# Side-chain substitutions in a minibinder against a bacterial DUF4368 protein

Target, a bacterial DUF4368 domain-containing protein (possibly one domain of it): MPRMSKQRRLELVQVVLTDIRCKALWAQNSRESLREQLLAREHTASVERTRTLQAELNAIGKRLPELDRLIQAAYEDKVMGRIPESVCINLLNQYEVERREKQERSRELTEQLAVSRESEKSVDAWLDMMQDYAQLEELDRPTLVRLIQKIEISERHTVDGHEERDIHIYYNFVGYIEE

Starting binder, 71 residues: QPPFYTEEELEKILEQFAAKGFPSLEELGMSKEELKEMLQLIKKYGIPLIYIPHKGNVYEFSADKPVRKVR

Predicted complex (target, then binder):
Amino acid sequence: MPRMSKQRRLELVQVVLTDIRCKALWAQNSRESLREQLLAREHTASVERTRTLQAELNAIGKRLPELDRLIQAAYEDKVMGRIPESVCINLLNQYEVERREKQERSRELTEQLAVSRESEKSVDAWLDMMQDYAQLEELDRPTLVRLIQKIEISERHTVDGHEERDIHIYYNFVGYIEE
Amino acid sequence: QPPFYTEEELEKILEQFAAKGFPSLEELGMSKEELKEMLQLIKKYGIPLIYIPHKGNVYEFSADKPVRKVR
């Protein structure tokens, strides 16, 4: 590993600049990879979970009209004398229980998807902003205030025979981004 | 560009460290140049907070407040 030299006076400033460019390039060139990582940190908004919830909601959307048709058919069969009243009552009870359960599940899913969509909007807005910094050449105050929440600098430790410090840069909104 | 901190200003910061019983630069493994760069990020570039963990404690450097132990 290269040692810091006297000619690298602004090593910390250069680390921050390089990290901003790297994250901006990631947002530009592999946007979906970074997006999935940021959303996965919020378990309620992961891409896979959101797809599963939407698929279940869609299935309920098909089942509820089907239940309404079955309820009507059972009633018509009773009126026409095709089934006994006791059979009709049992069928209607079964369908009504299922309909109530599906309606409640639908409300739960809709609420969970709304939370997921808010997270997606926020992450997308951050990615849209971040990707414009891939060509950043120098740090300036407006940029750093816009992007950086805080920086954490570790104690020196030994890596491969050299003493180094880990620098963790926390971005506004999304926090620390591990590569 | 000229440095944002004179040797006198840096020594005053180090005196604050000693007065509060904070670790010395040697204990943190930090050079004066590293401290100057960190302060430059705060003052010139507007980073609001820098945290330095040390032996289970966390030391906060900010633009608006004296160095303090936050943990």

The site on the target combined a helical surface, including Arg9, Leu12, Val13 and Leu144, with a strand running from Gln149 to Ile153. Glu155, Arg156 and Arg165 lay near the end of that strand. The binder rested its second helix against the helical surface and paired its first strand with the target's.

Binding was never measured; all structures and outcomes here came from computational prediction. Each variant was built on the best design up to that point, called the parent, and compared with it. All substitutions were in the binder.

## The middle of the second helix

The first variant had isoleucine in place of Met38, a helix residue that packed against target Ile153. The substitution was predicted to strengthen binding, and the variant became the parent. Ile38 touched the same target residue, so the gain may have come from a shorter, less flexible side chain fitting this hydrophobic spot at a lower conformational cost.

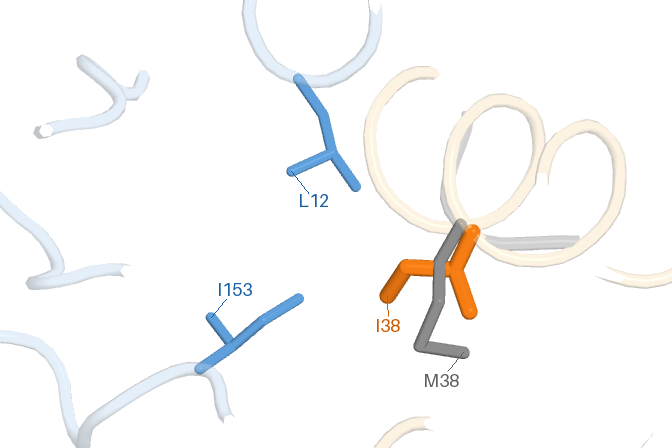
Isoleucine (orange) in place of Met38 (gray), with target Leu12 and Ile153 in blue. Only one of the repeated predictions is pictured each time, with dashes for its possible hydrogen bonds; a bond that most other predictions lack is treated as absent in the text.

Next came histidine in place of Glu37 and tyrosine in place of Ile38. Glu37 had hydrogen-bonded to the backbone of target Leu10, Glu11 and Leu12, while Ile38 lay against target Ile153. The modelled complex appeared less stable than the parent's, and the variant was dropped. His37 lost those hydrogen bonds and only grazed target Met4, whereas Tyr38 reached target Leu12 as well as Ile153. Two rings may have fitted poorly on this face of the helix, although their effects were not separated.

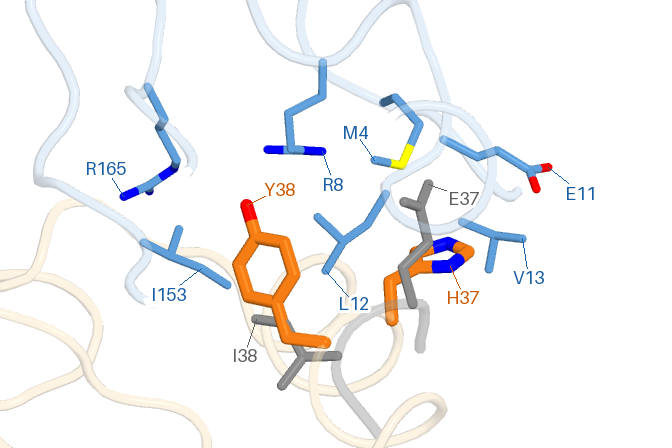
Histidine in place of Glu37 and tyrosine in place of Ile38, with target Met4, Glu11, Leu12 and Ile153.

## The strand, the helix and outlying loops

One variant combined leucine in place of Pro2, phenylalanine in place of His54 and leucine in place of Ala63. Of the old residues, only His54 in the strand had a steady contact, a backbone hydrogen bond to target Glu155. Predicted affinity fell far below the parent's. Phe54 packed against Glu155, Leu63 brushed target Arg141, and Leu2 found no lasting partner. These contacts did not explain so large a loss.

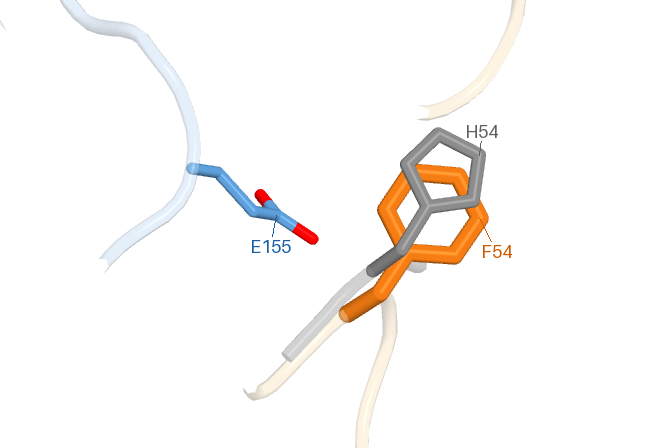
Phenylalanine in place of His54, beside target Glu155.

Phenylalanine in place of His54 was also tried with alanine in place of Glu37 and histidine in place of Tyr51. The parent had His54 bonded to target Glu155, Glu37 bonded to the target backbone around Leu12, and Tyr51 against target Lys150 and Glu152. This variant was predicted to bind more tightly and became the parent.

Ala37 packed against target Arg9 and Leu12, and Phe54 against Glu155. His51 lost the contact with target Glu152 but kept the backbone pairing with target Ile151 and Ile153. A small residue at 37 may have let the helix settle better, though no single substitution could be credited. Evidently the Glu37 hydrogen bonds were dispensable in this combination, and Phe54 was not harmful in every setting.

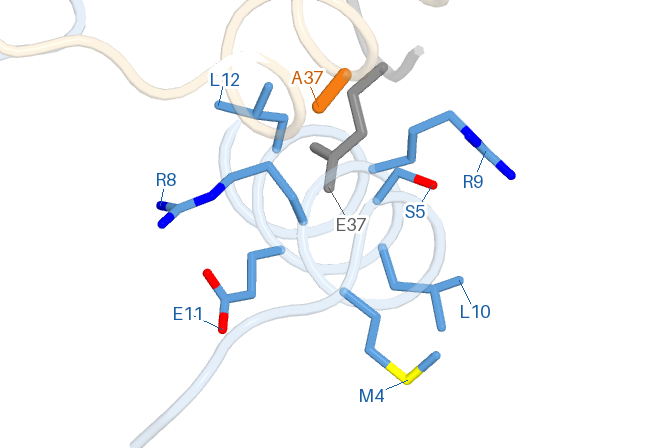
Alanine in place of Glu37, with target Arg9, Leu10, Glu11 and Leu12.

Isoleucine in place of Phe54, which packed against target Glu155, was then tested alone. The predicted result was far worse than the parent's. Ile54 still touched Glu155, but binder Pro48 lost contact with target Gln149 at the other end of the pairing. Branching next to the backbone may have disturbed the strand's position, although the contacts offered little explanation.

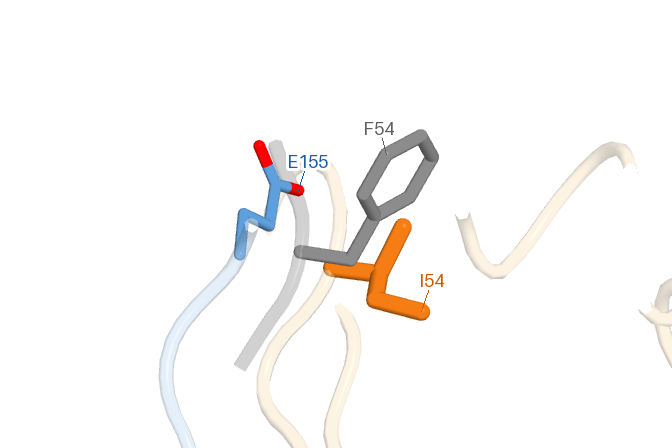
Isoleucine in place of Phe54, beside target Glu155.

## The acidic start of the helix and the N-terminus

Arginine in place of Glu33 was paired with glutamine in place of Glu34. Glu33 had touched target Ser5, and Glu34 had formed salt bridges with target Arg8, Arg156 and Arg165. The pair left predicted binding about unchanged, and the parent was retained. Arg33 had no steady partner, and Gln34 packed against target Met4. The lost salt bridges may have contributed little overall, as is common when charged groups remain exposed to water.

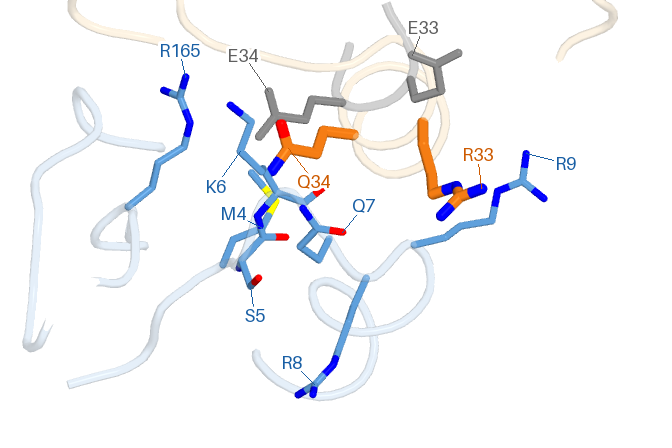
Arginine in place of Glu33 and glutamine in place of Glu34, with target Met4, Ser5, Arg8 and Arg165.

Another variant had alanine in place of Pro3, a loop residue with no lasting target contact. The modelled complex appeared about as stable as the parent's, and the substitution was not kept. Ala3 also stayed clear of the target, which probably explained the indifference. Contacts from binder Glu33 and Gln40 to target Ser5 and Arg9 lapsed without evident cost.

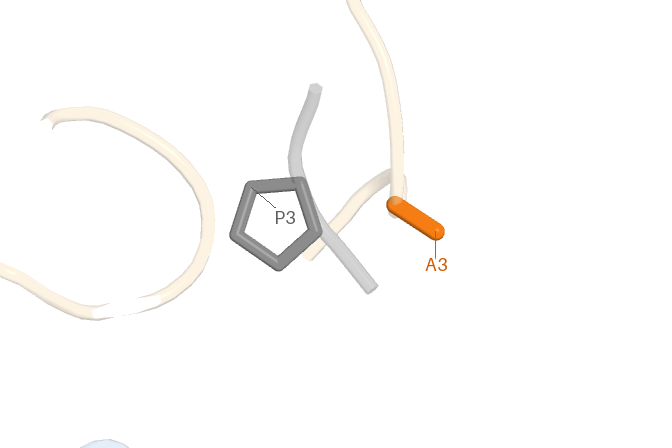
Alanine in place of Pro3, with the old binder laid onto the new pose and no target residue near enough to draw.

## The strand near target Glu155

Threonine in place of Pro53 was combined with leucine in place of Phe54. Pro53 had packed against target Glu152 and Ser154, and Phe54 against target Glu155. Predicted affinity rose above the parent's, and both substitutions were carried forward.

Thr53 made a backbone-to-backbone hydrogen bond with target Ile153, bonded through its backbone to target Arg165, and packed against Ser154 and Glu155. Leu54 touched the target only lightly, while binder Ser31, Glu33 and Glu34 gained contacts with target Arg9. Proline lacks a backbone NH, so replacing it plausibly extended the strand pairing, although the contribution of Leu54 was not isolated.

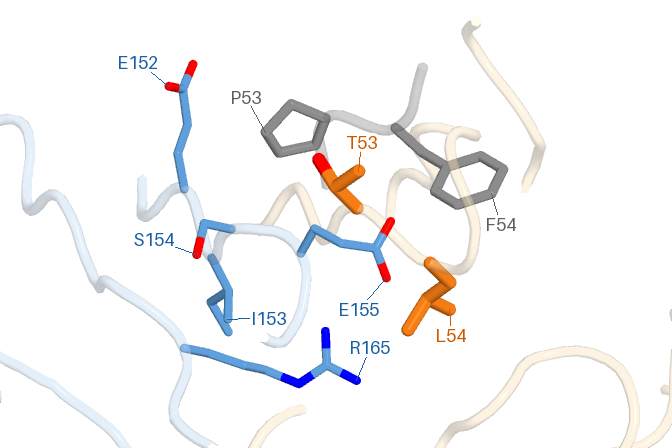
Threonine in place of Pro53 and leucine in place of Phe54, with target Ile153, Ser154, Glu155 and Arg165.

The following variant had aspartate in place of Leu41, arginine in place of Ile52 and aspartate in place of Thr53. Leu41 had packed against target Leu12, Ile52 against target Ile153 and Arg165, and Thr53 had paired with Ile153. The binder was predicted to hold the target far more loosely.

Its pose shifted. Asp41 and Arg52 formed salt bridges with target Arg9 and Glu152, respectively, but Asp53 lay near the like charge of target Glu155. The new ion pairs probably could not offset that repulsion and the loss of hydrophobic packing.

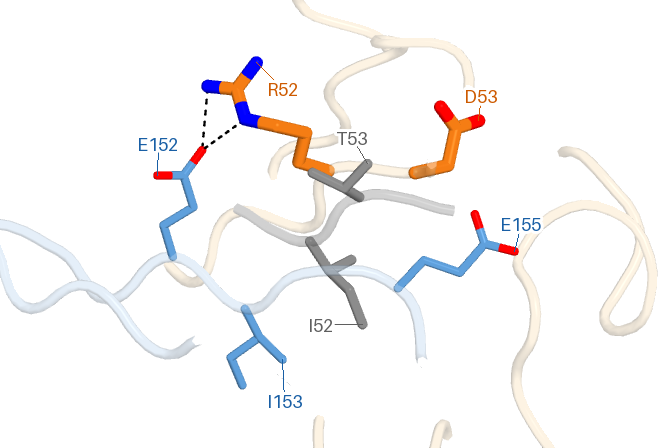
Arginine in place of Ile52 and aspartate in place of Thr53, with target Glu152, Ile153 and Glu155 and the old binder laid onto the new pose.

## The helix-to-strand loop and its neighbours

Methionine in place of Leu41 was tested with aspartate in place of Gly46. Leu41 rested on target Leu12, and Gly46, in the loop after the helix, lightly touched target Arg141 and Val145. The variant compared very poorly with the parent in the prediction. Met41 reached target Leu12 and Val13, and Asp46 formed a salt bridge with Arg141, while the binder's contacts from positions 31, 33 and 34 to target Arg9 disappeared. The loop may have needed a backbone conformation that glycine adopts more easily.

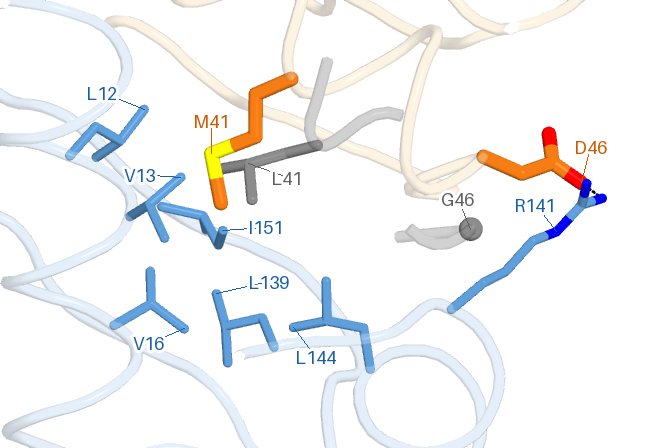
Methionine in place of Leu41 and aspartate in place of Gly46, with target Leu12, Val13 and Arg141.

Aspartate in place of Gly46, the residue near target Arg141, was next combined with methionine in place of Ile50, which packed against target Ile153. The pair greatly weakened predicted binding, and the binder could not be placed reliably. Two large losses sharing Asp46 cast suspicion on it, although it was never tested alone.

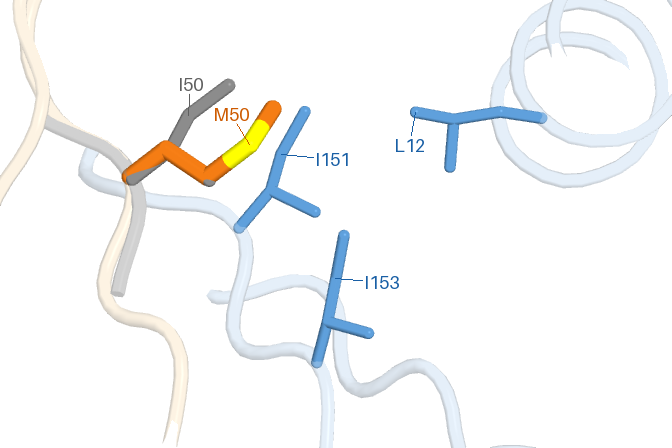
Methionine in place of Ile50, with target Leu12, Ile151 and Ile153.

## Across the helix and the paired strand

A further variant had arginine in place of Glu34, isoleucine in place of Lys44 and alanine in place of Ile52. Glu34 had formed salt bridges with target Arg156 and Arg165, the Lys44 backbone had bonded to target Arg141, and Ile52 had packed against target Ile153 and Arg165. The modelled complex appeared far less stable than the parent's, with no dependable binding arrangement. Since glutamine had been tolerated at 34, likelier causes were a positive charge facing the target's arginines or the space left by Ala52.

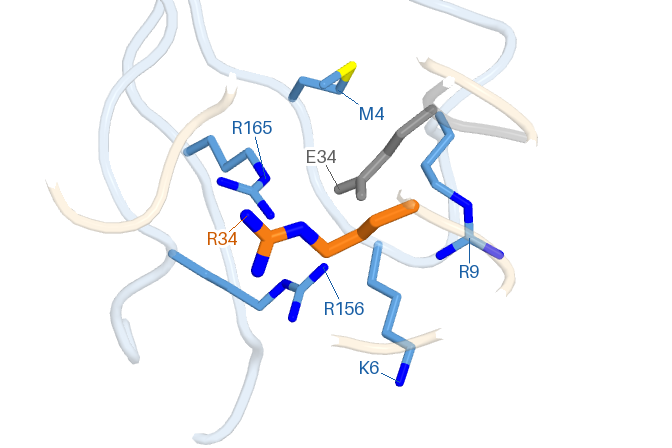
Arginine in place of Glu34, laid onto the earlier design's pose, with target Arg9, Arg156 and Arg165.

Valine in place of His51 was paired with tryptophan in place of Ile52. His51 had bonded through its backbone to target Ile151 and Ile153, and Ile52 lay against target Ile153 and Arg165. Computed affinity stood far below the parent's. Val51 kept the pairing and added contact with target Glu152, and Trp52 kept the same partners, but the contacts with target Arg9 around the start of the helix were lost. The bulky indole may have fitted poorly, though the contacts did not establish this.

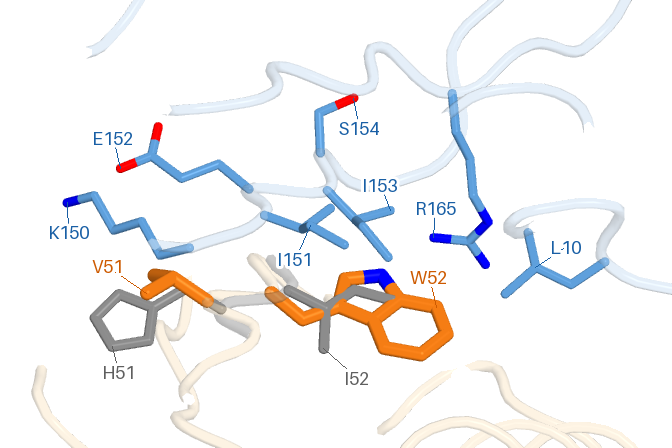
Valine in place of His51 and tryptophan in place of Ile52, with target Ile151, Glu152, Ile153 and Arg165.

Phenylalanine in place of Leu41 came with isoleucine in place of Leu49 and arginine in place of Lys55. The old residues had touched target Leu12, target Lys150 and Ile151, and target Glu155, respectively. The variant was predicted to bind much as before and was not adopted.

The pose shifted, with Phe41 packing against target Leu12, Val13, Val16, Leu144 and Ile151. Ile49 touched target Ile153 but lost the backbone pairing with Ile151, Arg55 had no steady partner, and binder Gly29 lost its bonds to target Arg156 and Arg165. Broader hydrophobic packing may have been offset by these lost hydrogen bonds.

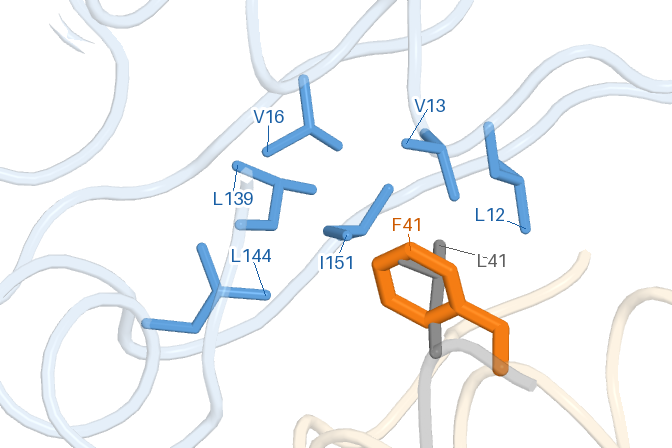
Phenylalanine in place of Leu41, with target Leu12, Val13, Val16, Leu144 and Ile151.

Asparagine in place of Thr53 altered the residue that paired with target Ile153 and touched Ser154, Glu155 and Arg165. The prediction was about equivalent to the parent's, and threonine was retained. Asn53 reproduced all these contacts, suggesting that the backbone mattered more here than the choice between neutral polar side chains. The contacts with target Arg9 lapsed here too, so their loss was unlikely to explain the earlier large declines.

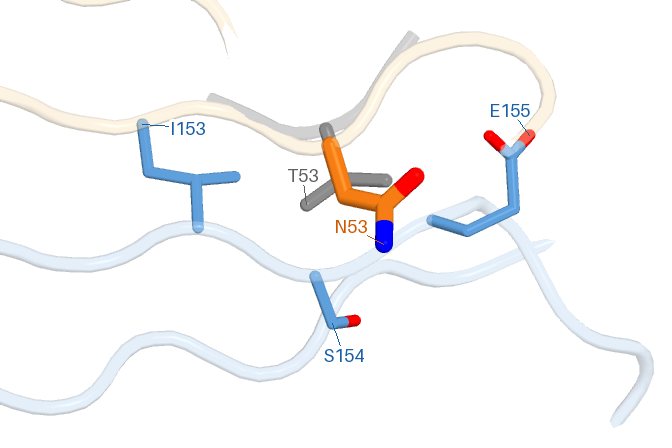
Asparagine in place of Thr53, with target Ile153, Ser154 and Glu155.

Glutamine in place of Glu34 was also combined with tryptophan in place of Leu41 and leucine in place of Tyr45. Glu34 had faced target Arg156 and Arg165, Leu41 had touched target Leu12, and Tyr45 had covered target Val13, Leu139, Asp140 and Leu144. Together the substitutions greatly weakened predicted binding, leaving the binder's placement uncertain. Given the earlier tolerance of Gln34, crowding by Trp41 or loss of the broad Tyr45 contact seemed more likely causes.

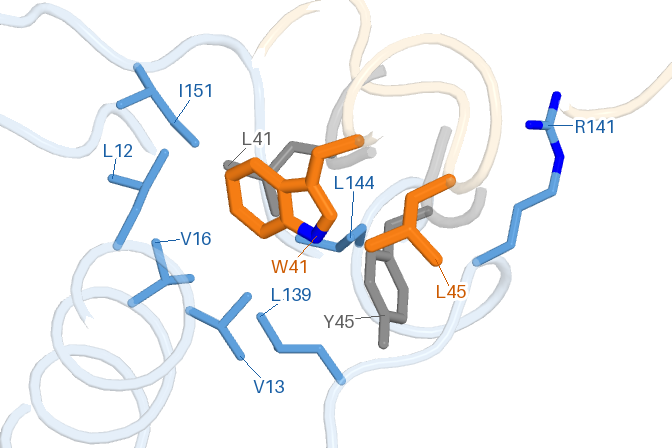
Tryptophan in place of Leu41 and leucine in place of Tyr45, with target Leu12, Val13, Leu139 and Leu144.

## The resulting design and what the predictions favored

The best design carried Ala37, Ile38, His51, Thr53 and Leu54. Its interface was modelled with confidence, and it was predicted to bind far better than the starting binder.

Final sequence: QPPFYTEEELEKILEQFAAKGFPSLEELGMSKEELKAILQLIKKYGIPLIHITLKGNVYEFSADKPVRKVR

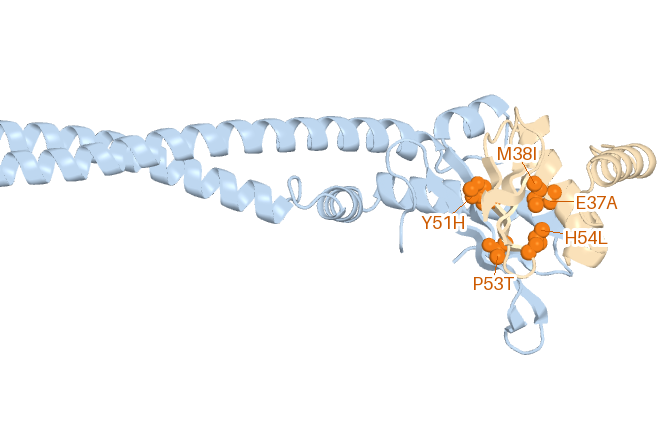
The whole final complex, with the target in pale blue, the binder in pale orange and side chains that differ from the start as orange spheres.

The predictions favored a hydrophobic contact surface beside a well-paired strand. Binder Ile38, Ile50 and Ile52 surrounded target Ile153, and only at 38 was isoleucine's advantage shown directly, over methionine. Small Ala37 and hydrophobic Leu41 covered target Leu12, while aromatic Tyr45 and aliphatic Ile47 met the patch around target Leu144. Backbone hydrogen bonds from binder positions 49, 51 and 53 secured target Ile151 and Ile153, with a neutral polar residue, threonine or asparagine, suiting 53. Leucine or phenylalanine served at 54, and the best designs kept glycine at 46.

The predictions disfavored isoleucine at 54. Less certainly, because the substitutions came in combination, they argued against aspartate at 41, 46 or 53, arginine at 34, tryptophan at 41, leucine at 45, rings at both 37 and 38, and charged, tiny or very bulky residues at 52. Added salt bridges did not rescue variants that altered the hydrophobic surface or the connecting loop.